The target is dephospho-CoA kinase from Allisonella.

Target sequence: MFIIGLTGGIGSGKSTIASWFRDWHIPVIDGDKLAREAVNPGSPVLSILADAFGKEILSEEGTLKRRQLGQIVFQDKAKLSRLNQIMHPAIWHLVESRIKACKDAGEKLAVLDMPLLIEAGWQSRVDSVWVVYVSTEVQISRVMKRDGLKRSQVMAIMQNQIPVEEKLSYADVIINNEGSEENTRRQVLQELSKISEFTWQK

Starting antibody Fv, numbered sequentially along each chain: VH: EVQLVESGGGLIQPGGSLRLSCAASGFDFSNYFMSWVRQAPGKGLEWVSVIMYRGVTYYADSVKGRFTISRDNSKNTLYLQMSSLRAEDTAVYYCARVEYRILLYWGQGTMVTVSS VL: DIQMTQSPFTLSASVGDRVTITCRASQSIGKYLNWYQQKPGKAPKLLIYAASNLQSGVPSRFSGSESGTDFTLTISSLQPEDFATYYCQQYVTVRYTFGQGTKVEIK

The two are predicted to dock like this:
């Protein structure tokens, strides 16, 4: 089974492209959804997190206090690294389970929808890295409009991501989403047609 | 079948300029990243430059500011404009098609000699 | 930049020998390593991609392996057509770097 790693910066419109894959009945593994599932109530990961960061990160109902954990690791590289060392294997385990389910169902192609694919170092675990690209100014404009934020607030959020120019150097495929939806869809369909050609060479 | 044919090499004086071409056939040229790789006589391979879709380009530090990679998709042709040439730029220059970031198909190369 | 250090620079061997060439990356590159074969006057030819995957049409006597930042190309039984220069190359990004090459010569 061929795996596309779909990524892009905030405001790139990656979710639109993910929706087209779903419309075309191509399995989409939602990385953000699996990250939340990794810490659902009852997850063994929650006890590991509490041991590492203190029991106060859990509510009385056993749910994760995400804002409190975020504050604990904020601007502390050692604590953030520890959080990632716990979270990344747990998330990847769920991703592997979904990949296995797709293989068992006879799927020939799946999409791993992961905004932080490159930041997590998971680009090596997919067959093709697709970066959804818009210019930094388009990213800022779209996020300001969508979220009602000021430019400075959007730029602060973007500082926590790999710059788009650096992301492009990792790409096998670049999908430019600055133009019309029809033009973007044509790019996606064209790149999908090449996947059959690649797997044929194997 | 994929074919890549380089041309435009030759003898040039230091400080001179030269434009290399790579004619591509047998595939949809516009759908692939393209790269230049060079090899000095008796030496190893050195990556020079890559061009992605829509003119996104990267250069080796040794050539940045002196070389410009470009492409004309209507002519299925990759270019390397070289300026301020130095003796250390003497090499065989290969054109390569990039596939999943792999330099998979290579031309036979064109020789550039820079001597005073 | 990610530096690739190949060893040995030159290797003398006989037909039928097992040949091992090593390549070390200056930092973690995951599986993003290619091996190329180049004969005199010819363009390089891809042998191995993603550290261990054999390219289509490459004989099964070629294999690749990895351990951390160390990568190995092995020829299980050297044939006359295998006397060539071999290069490793990282492709973590499109800013490629090559090892300096290993020339395999007749003993």
């Amino acid at each position: 089974m061929f795996i596309i790693g779909l990524t892009g910066g905030i405001g790139s419109g990656k979710s639109t492209i993910a929706s087209w894959f779903r419309d075309w009945h191509i399995p989409v593994i939602d990385g953000d959804k699996l990250a939340r599932e990794a810490v659902n109530p009852g997850s063994p990961v929650l006890s590991i997190l509490a041991d590492a960061f203190g029991k106060e990160i859990l509510s009385e109902e056993g749910t994760l206090k995400r804002r409190q954990l975020g504050q604990i690791v904020f601007q502390d590289k050692a604590k953030l690294s520890r959080l990632n060392q716990i979270m990344h294997p747990a998330i990847w385990h769920l991703v592997e389970s979904r990949i296995k389910a797709c293989k068992d169902a006879g799927e020939k192609l799946a999409v791993l929808d992961m905004p932080l694919l490159i930041e997590a170092g998971w680009q090596s675990r997919v067959d093709s890295v697709w970066v959804v690209y818009v210019s930094t100014e388009v990213q800022i404009s779209r996020v300001m409009k969508r979220d009602g934020l000021k430019r400075s607030q959007v730029m602060a959020i973007m500082q926590n991501q790999i710059p788009v120019e650096e992301k492009l150097s990792y790409a096998d495929v670049i999908i430019n989403n600055e133009g019309s939806e029809e033009n973007t869809r044509r790019q996606v369909l064209q790149e999908l047609s090449k996947i059959s050609e690649f797997t044929w060479q194997k | 079948e994929v074919q890549l044919v380089e041309s435009g090499g030759g003898l040039i004086q230091p400080g001179g300029s030269l434009r290399l071409s790579c004619a591509a056939s047998g595939f949809d040229f516009s759908n692939y990243f393209m790269s230049w790789v060079r090899q000095a006589p008796g030496k190893g391979l050195e990556w020079v430059s890559v061009i992605m879709y829509r003119g996104v380009t990267y250069y080796a530090d040794s050539v940045k500011g002196r070389f410009t990679i470009s492409r004309d998709n209507s002519k299925n042709t990759l270019y390397l404009q070289m300026s301020s040439l130095r003796a250390e730029d003497t090499a065989v220059y290969y054109c390569a098609r990039v596939e999943y970031r792999i330099l998979l198909y290579w031309g036979q190369g064109t020789m550039v000699t820079v001597s005073s | 930049d990610i530096q690739m250090t190949q060893s040995p620079f030159t290797l003398s061997a006989s037909v039928g020998d097992r040949v091992t060439i090593t390549c070390r990356a200056s930092q973690s590159i995951g599986k993003y390593l290619n091996w190329y074969q180049q004969k005199p006057g010819k363009a390089p030819k891809l042998l191995i991609y993603a550290a261990s995957n054999l390219q289509s049409g490459v004989p099964s006597r070629f294999s690749g392996s990895e351990s951390g930042t160390d990568f190995t190309l092995t020829i299980s039984s050297l044939q006359p057509e295998d006397f060539a220069t071999y290069y490793c190359q990282q492709y973590v990004t499109v800013r490629y770097t090559f090892g300096q090459g290993t020339k395999v010569e007749i003993k």

All structures and effects described here were computed, and none was confirmed by experiment.

The first candidate combined heavy N31->V with heavy Y58->R and was a poorer predicted binder than the starting design. In CDR-H1, N31 had hydrogen-bonded to target Q190 and K194, while in CDR-H2, Y58 had bonded to the backbone of target E165 and rested against S169. Valine has no polar side chain and arginine no ring, so either may have mattered, but the model could not place the variant reliably.

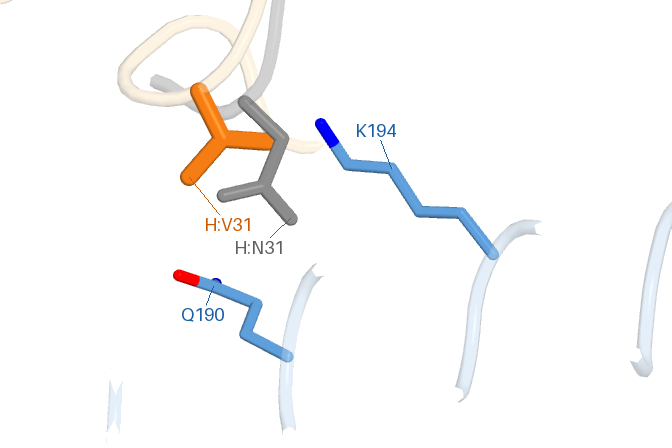
Heavy N31->V beside target Q190 and K194, with the old side chain gray, the new one orange and target residues blue. Here and below, any dashes link polar atoms that lie close in one sampled model; a bond that most other predictions lack is treated as absent in the text.

Heavy R101->I, in CDR-H3, was predicted to destabilize the complex. The arginine had formed a salt bridge with target D172, bonded to the backbone of Y170 and lain against A171. No dependable pose emerged with isoleucine, which probably lacked the charge and reach this acidic spot called for.

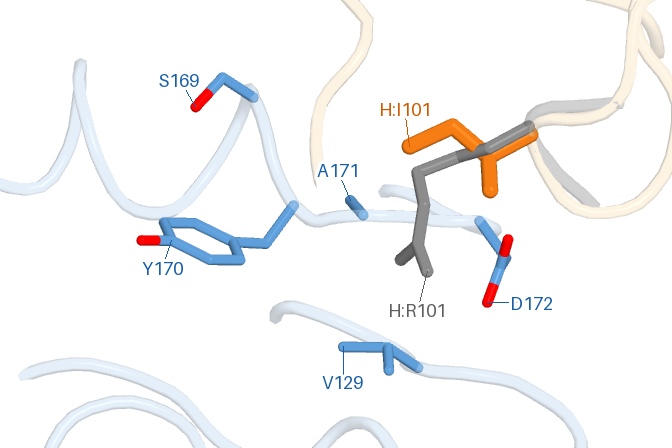
Heavy R101->I laid onto the earlier pose, with target V129 and S169 to D172.

Pairing heavy Y58->K with light Y49->K made binding less likely, by the model. Y49, a framework residue, had only grazed target K202, whereas Y58 had engaged E165 and S169. Losing the ring at 58 or putting like charges together could have been responsible, though the pose was too uncertain to tell.

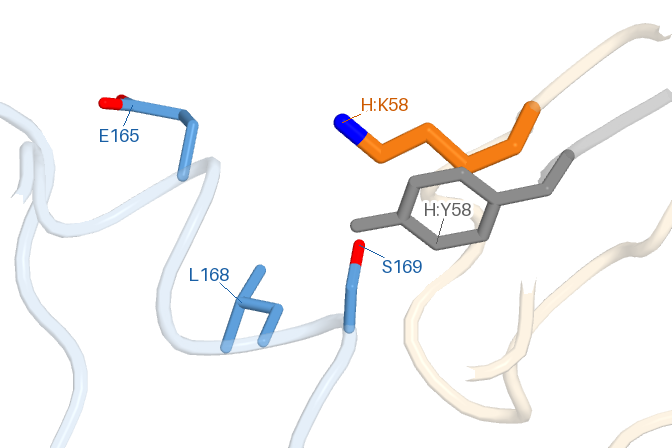
Heavy Y58->K near target E165, L168 and S169.

Heavy Y58->T together with light Y32->K was predicted to be harmful. Y32, in CDR-L1, had rested on target Q123 and S124 and bonded to their backbone. Threonine was probably too short to replace Y58, but with both tyrosines gone and no reliable pose, neither mutation could be singled out.

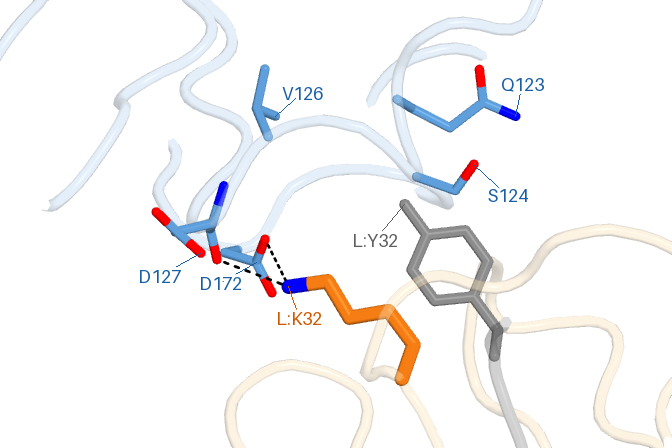
Light Y32->K among target Q123, S124, V126, D127 and D172.

Heavy Y100->R, in CDR-H3, was predicted to stabilize the complex and became the baseline. The tyrosine had packed against target F2, S128, D172 and F198. Arginine only brushed F2, D127 and D172, and heavy R101 lost its packing on A171. These thinner contacts did not explain the gain, although a positive charge near the aspartates may have helped.

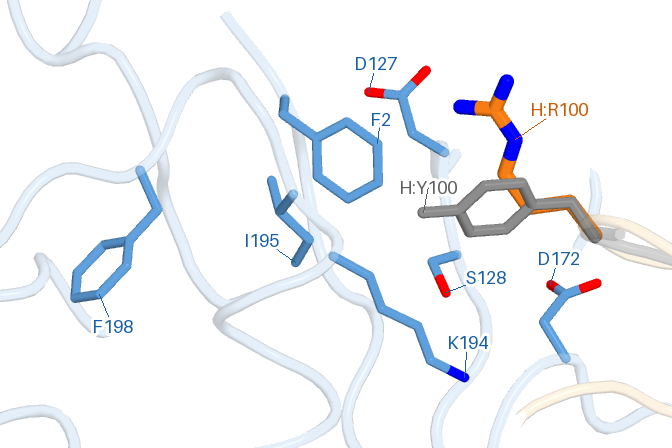
Heavy Y100->R with surrounding target residues, including F2, D127, D172 and F198.

Heavy F33->N, in CDR-H1, was predicted to be harmless but no improvement, so the baseline stood. The ring had lain on target D172 and I174, while asparagine made no lasting contact. Heavy N31 also lost its bonds to target Q190 and K194, but heavy Y53 and R54 gained bonds to the I174 backbone, perhaps compensating.

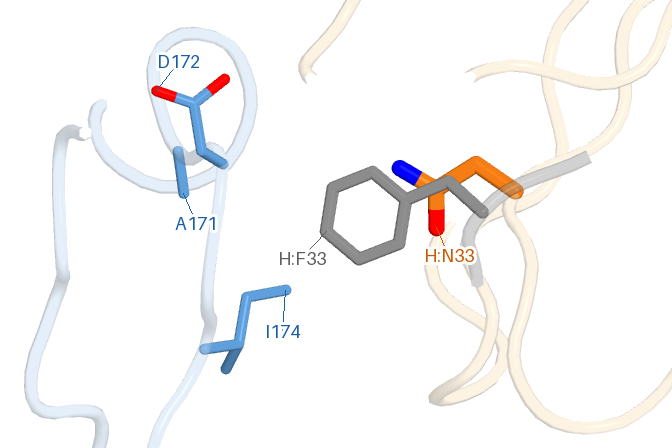
Heavy F33->N beside target A171, D172 and I174.

Heavy F33->V with heavy Y53->L gave a far poorer predicted binder, with no trustworthy pose. Y53, in CDR-H2, had packed on target V173 and I174 and hydrogen-bonded to E191, a bond leucine cannot make. Since F33 had just proved replaceable, suspicion fell on Y53, or on removing both rings from around I174 at once.

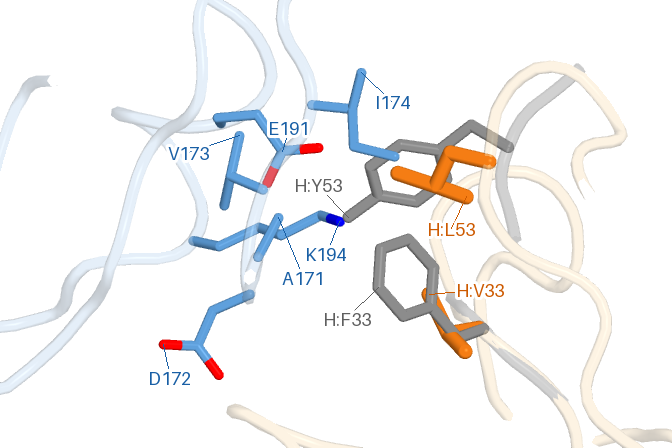
Heavy F33->V and Y53->L laid onto the earlier pose, with target residues including D172, I174 and E191.

The candidate carrying heavy Y58->F and light Y32->K was more likely to bind, by the model, and replaced the baseline. The pose shifted. F58 lacked the hydroxyl that had bonded to the target backbone at E165 and S169, but packed on E166 and S169. K32 left target Q123 and S124 for a salt bridge with D172. Heavy Y53 gained packing on target Y133 and L168 and a bond to N176, while heavy N31 let go of Q190 and K194.

The same lysine had accompanied a predicted loss alongside heavy T58, suggesting that the ring at 58 mattered. However, heavy R100 had arrived in between, and neither mutation was tested alone.

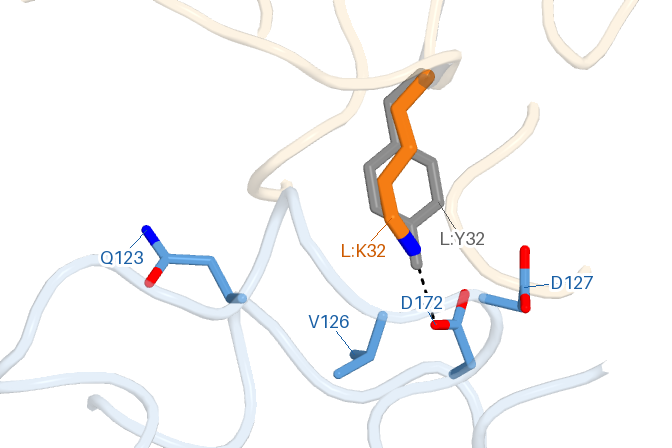
Light Y32->K, with the old binder laid onto the new pose, near target Q123, V126, D127 and D172.

Heavy V56->I, in CDR-H2, left predicted binding essentially unchanged and was not kept. Valine had touched target E165 and L168, and isoleucine touched only E165, so the extra bulk apparently bought nothing.

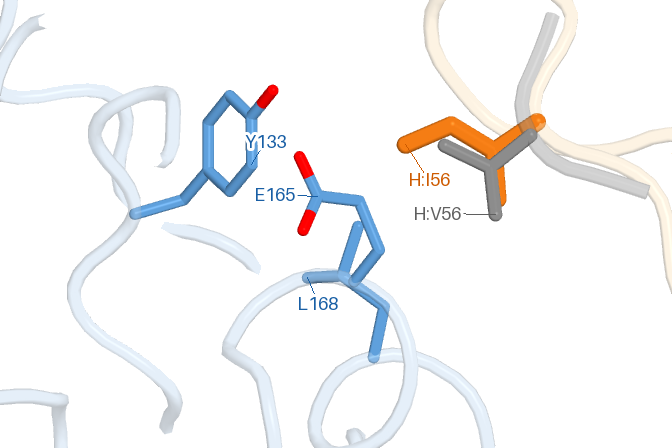
Heavy V56->I near target Y133, E165 and L168.

Heavy F33->Y was predicted to be helpful and joined the baseline. Tyrosine merely skimmed target I174, where phenylalanine had packed, so any benefit was probably indirect. Heavy R101 traded its bond to the target Y170 backbone for one to S169 and settled against D172. Light S28 gained a bond to target S124, while heavy Y53 lost packing on N176.

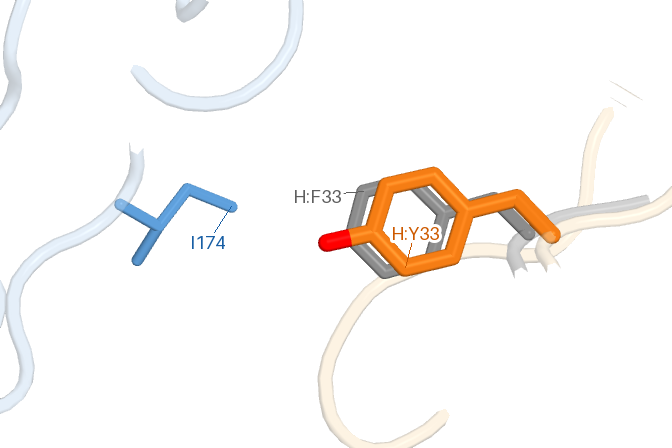
Heavy F33->Y beside target I174.

In CDR-L3, light T93->S with light R95->P was predicted to destabilize the complex severely. Serine kept threonine's packing on target Y170 but not its hydrogen bonds to S169, and proline lost arginine's salt bridge with E166. Heavy M52 also left target L168, and light S28 lost its bond to S124. Proline may have distorted the loop as well, though the two mutations' effects could not be separated.

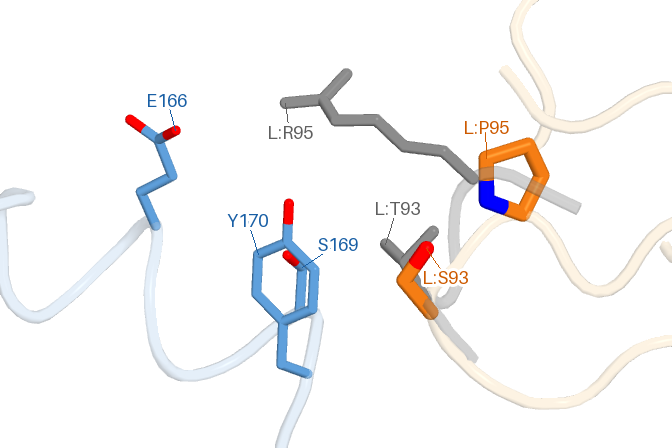
Light T93->S and R95->P with target E166, S169 and Y170.

Heavy F58->D produced a poorer predicted binder. The ring had covered target E166 and S169, whereas aspartate held no stable contact, plausibly being too short and repelled by E165 and E166. Heavy R101 also lost its bonds to the target backbone at S169 and A171, which new contacts from heavy Y33 and M52 apparently did not offset.

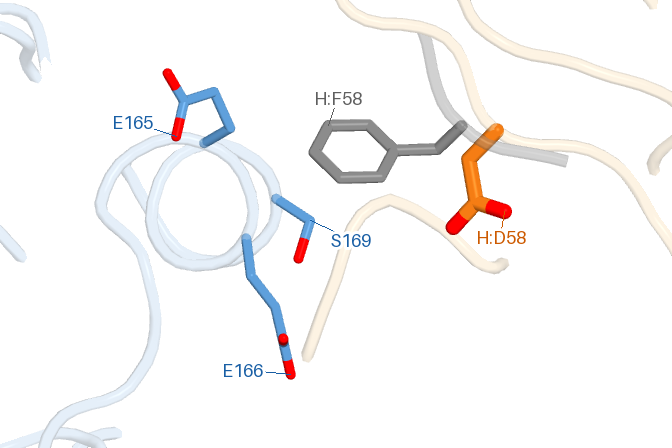
Heavy F58->D facing target E165, E166 and S169.

With heavy Y33->N, the model judged binding less likely. The light touch on target I174 vanished, heavy Y53 lost its hold on target Y133 and N176, and heavy R101 switched its bond from S169 back to Y170. Asparagine had earlier matched phenylalanine, on a different baseline, so the advantage seemed specific to tyrosine, perhaps through the way it positioned nearby loops.

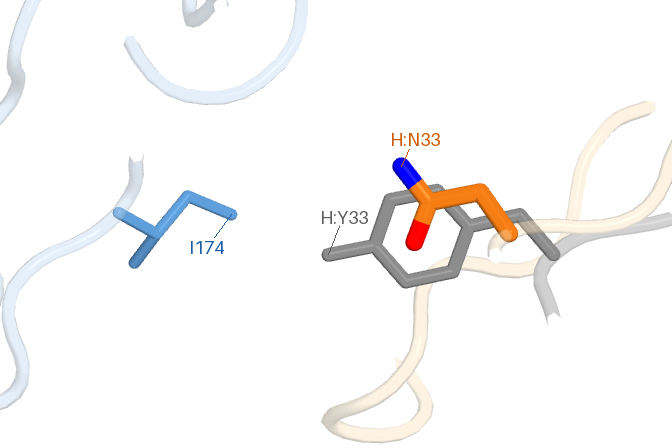
Heavy Y33->N beside target I174.

Heavy R101->V plus light V94->N was predicted to be very harmful and yielded no credible pose. Valine could not reproduce R101's salt bridge to target D172 or its side-chain hydrogen bonding, echoing the isoleucine result. Light V94 had packed on target S169 and paired with it backbone to backbone, so its replacement may have added to the loss.

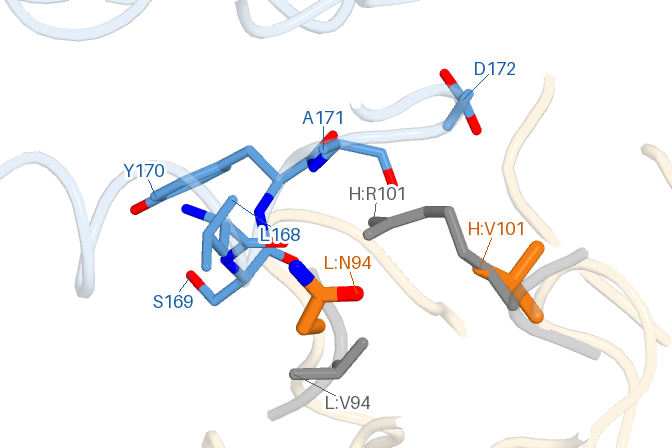
Heavy R101->V and light V94->N laid onto the earlier pose, with target L168 to D172.

Heavy F58->H with light I29->Q made the antibody much less likely to bind, by the model, and left its placement unresolved. Histidine offered a smaller, more polar ring to target E166 and S169. I29, in CDR-L1, had scarcely met target S124, but this position commonly anchors the loop, so either mutation could have done the damage.

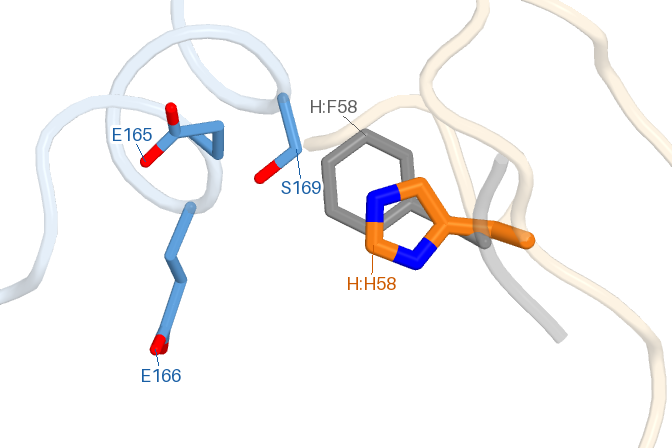
Heavy F58->H near target E165, E166 and S169.

The best design carried heavy F33->Y, Y58->F and Y100->R with light Y32->K, and was a far better predicted binder than the start.

Final sequence: VH: EVQLVESGGGLIQPGGSLRLSCAASGFDFSNYYMSWVRQAPGKGLEWVSVIMYRGVTFYADSVKGRFTISRDNSKNTLYLQMSSLRAEDTAVYYCARVERRILLYWGQGTMVTVSS VL: DIQMTQSPFTLSASVGDRVTITCRASQSIGKKLNWYQQKPGKAPKLLIYAASNLQSGVPSRFSGSESGTDFTLTISSLQPEDFATYYCQQYVTVRYTFGQGTKVEIK

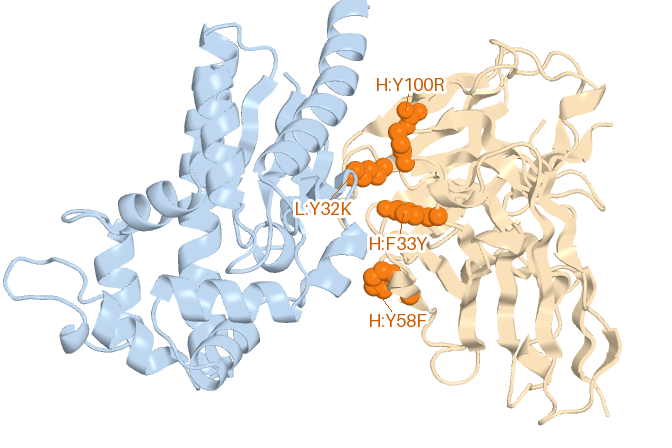
The final complex, with the target pale blue, the binder pale orange and side chains that differ from the start as orange spheres.

The predictions favored a binder centered on target E166 to D172, with positive side chains meeting the acids: heavy R101 and light K32 at D172, light R95 at E166, and heavy R54 at the outlying E178. Target S169 took hydrogen bonds from heavy R101, light T93 and the light V94 backbone, while light S28 bonded to target S124. Nonpolar packing came from heavy M52, Y53 and V56 on target L168, with Y53 also reaching Y133 and I174, and from heavy F58 on E166 and S169. Heavy Y33 and R100 were preferred despite little direct contact.

The clearest changes to avoid, by the model, were an aliphatic residue at heavy 101, aspartate at heavy 58 and asparagine in place of heavy Y33. Replacing heavy Y53 or light I29, T93, V94 or R95 also looked risky, although that evidence came only from paired mutations.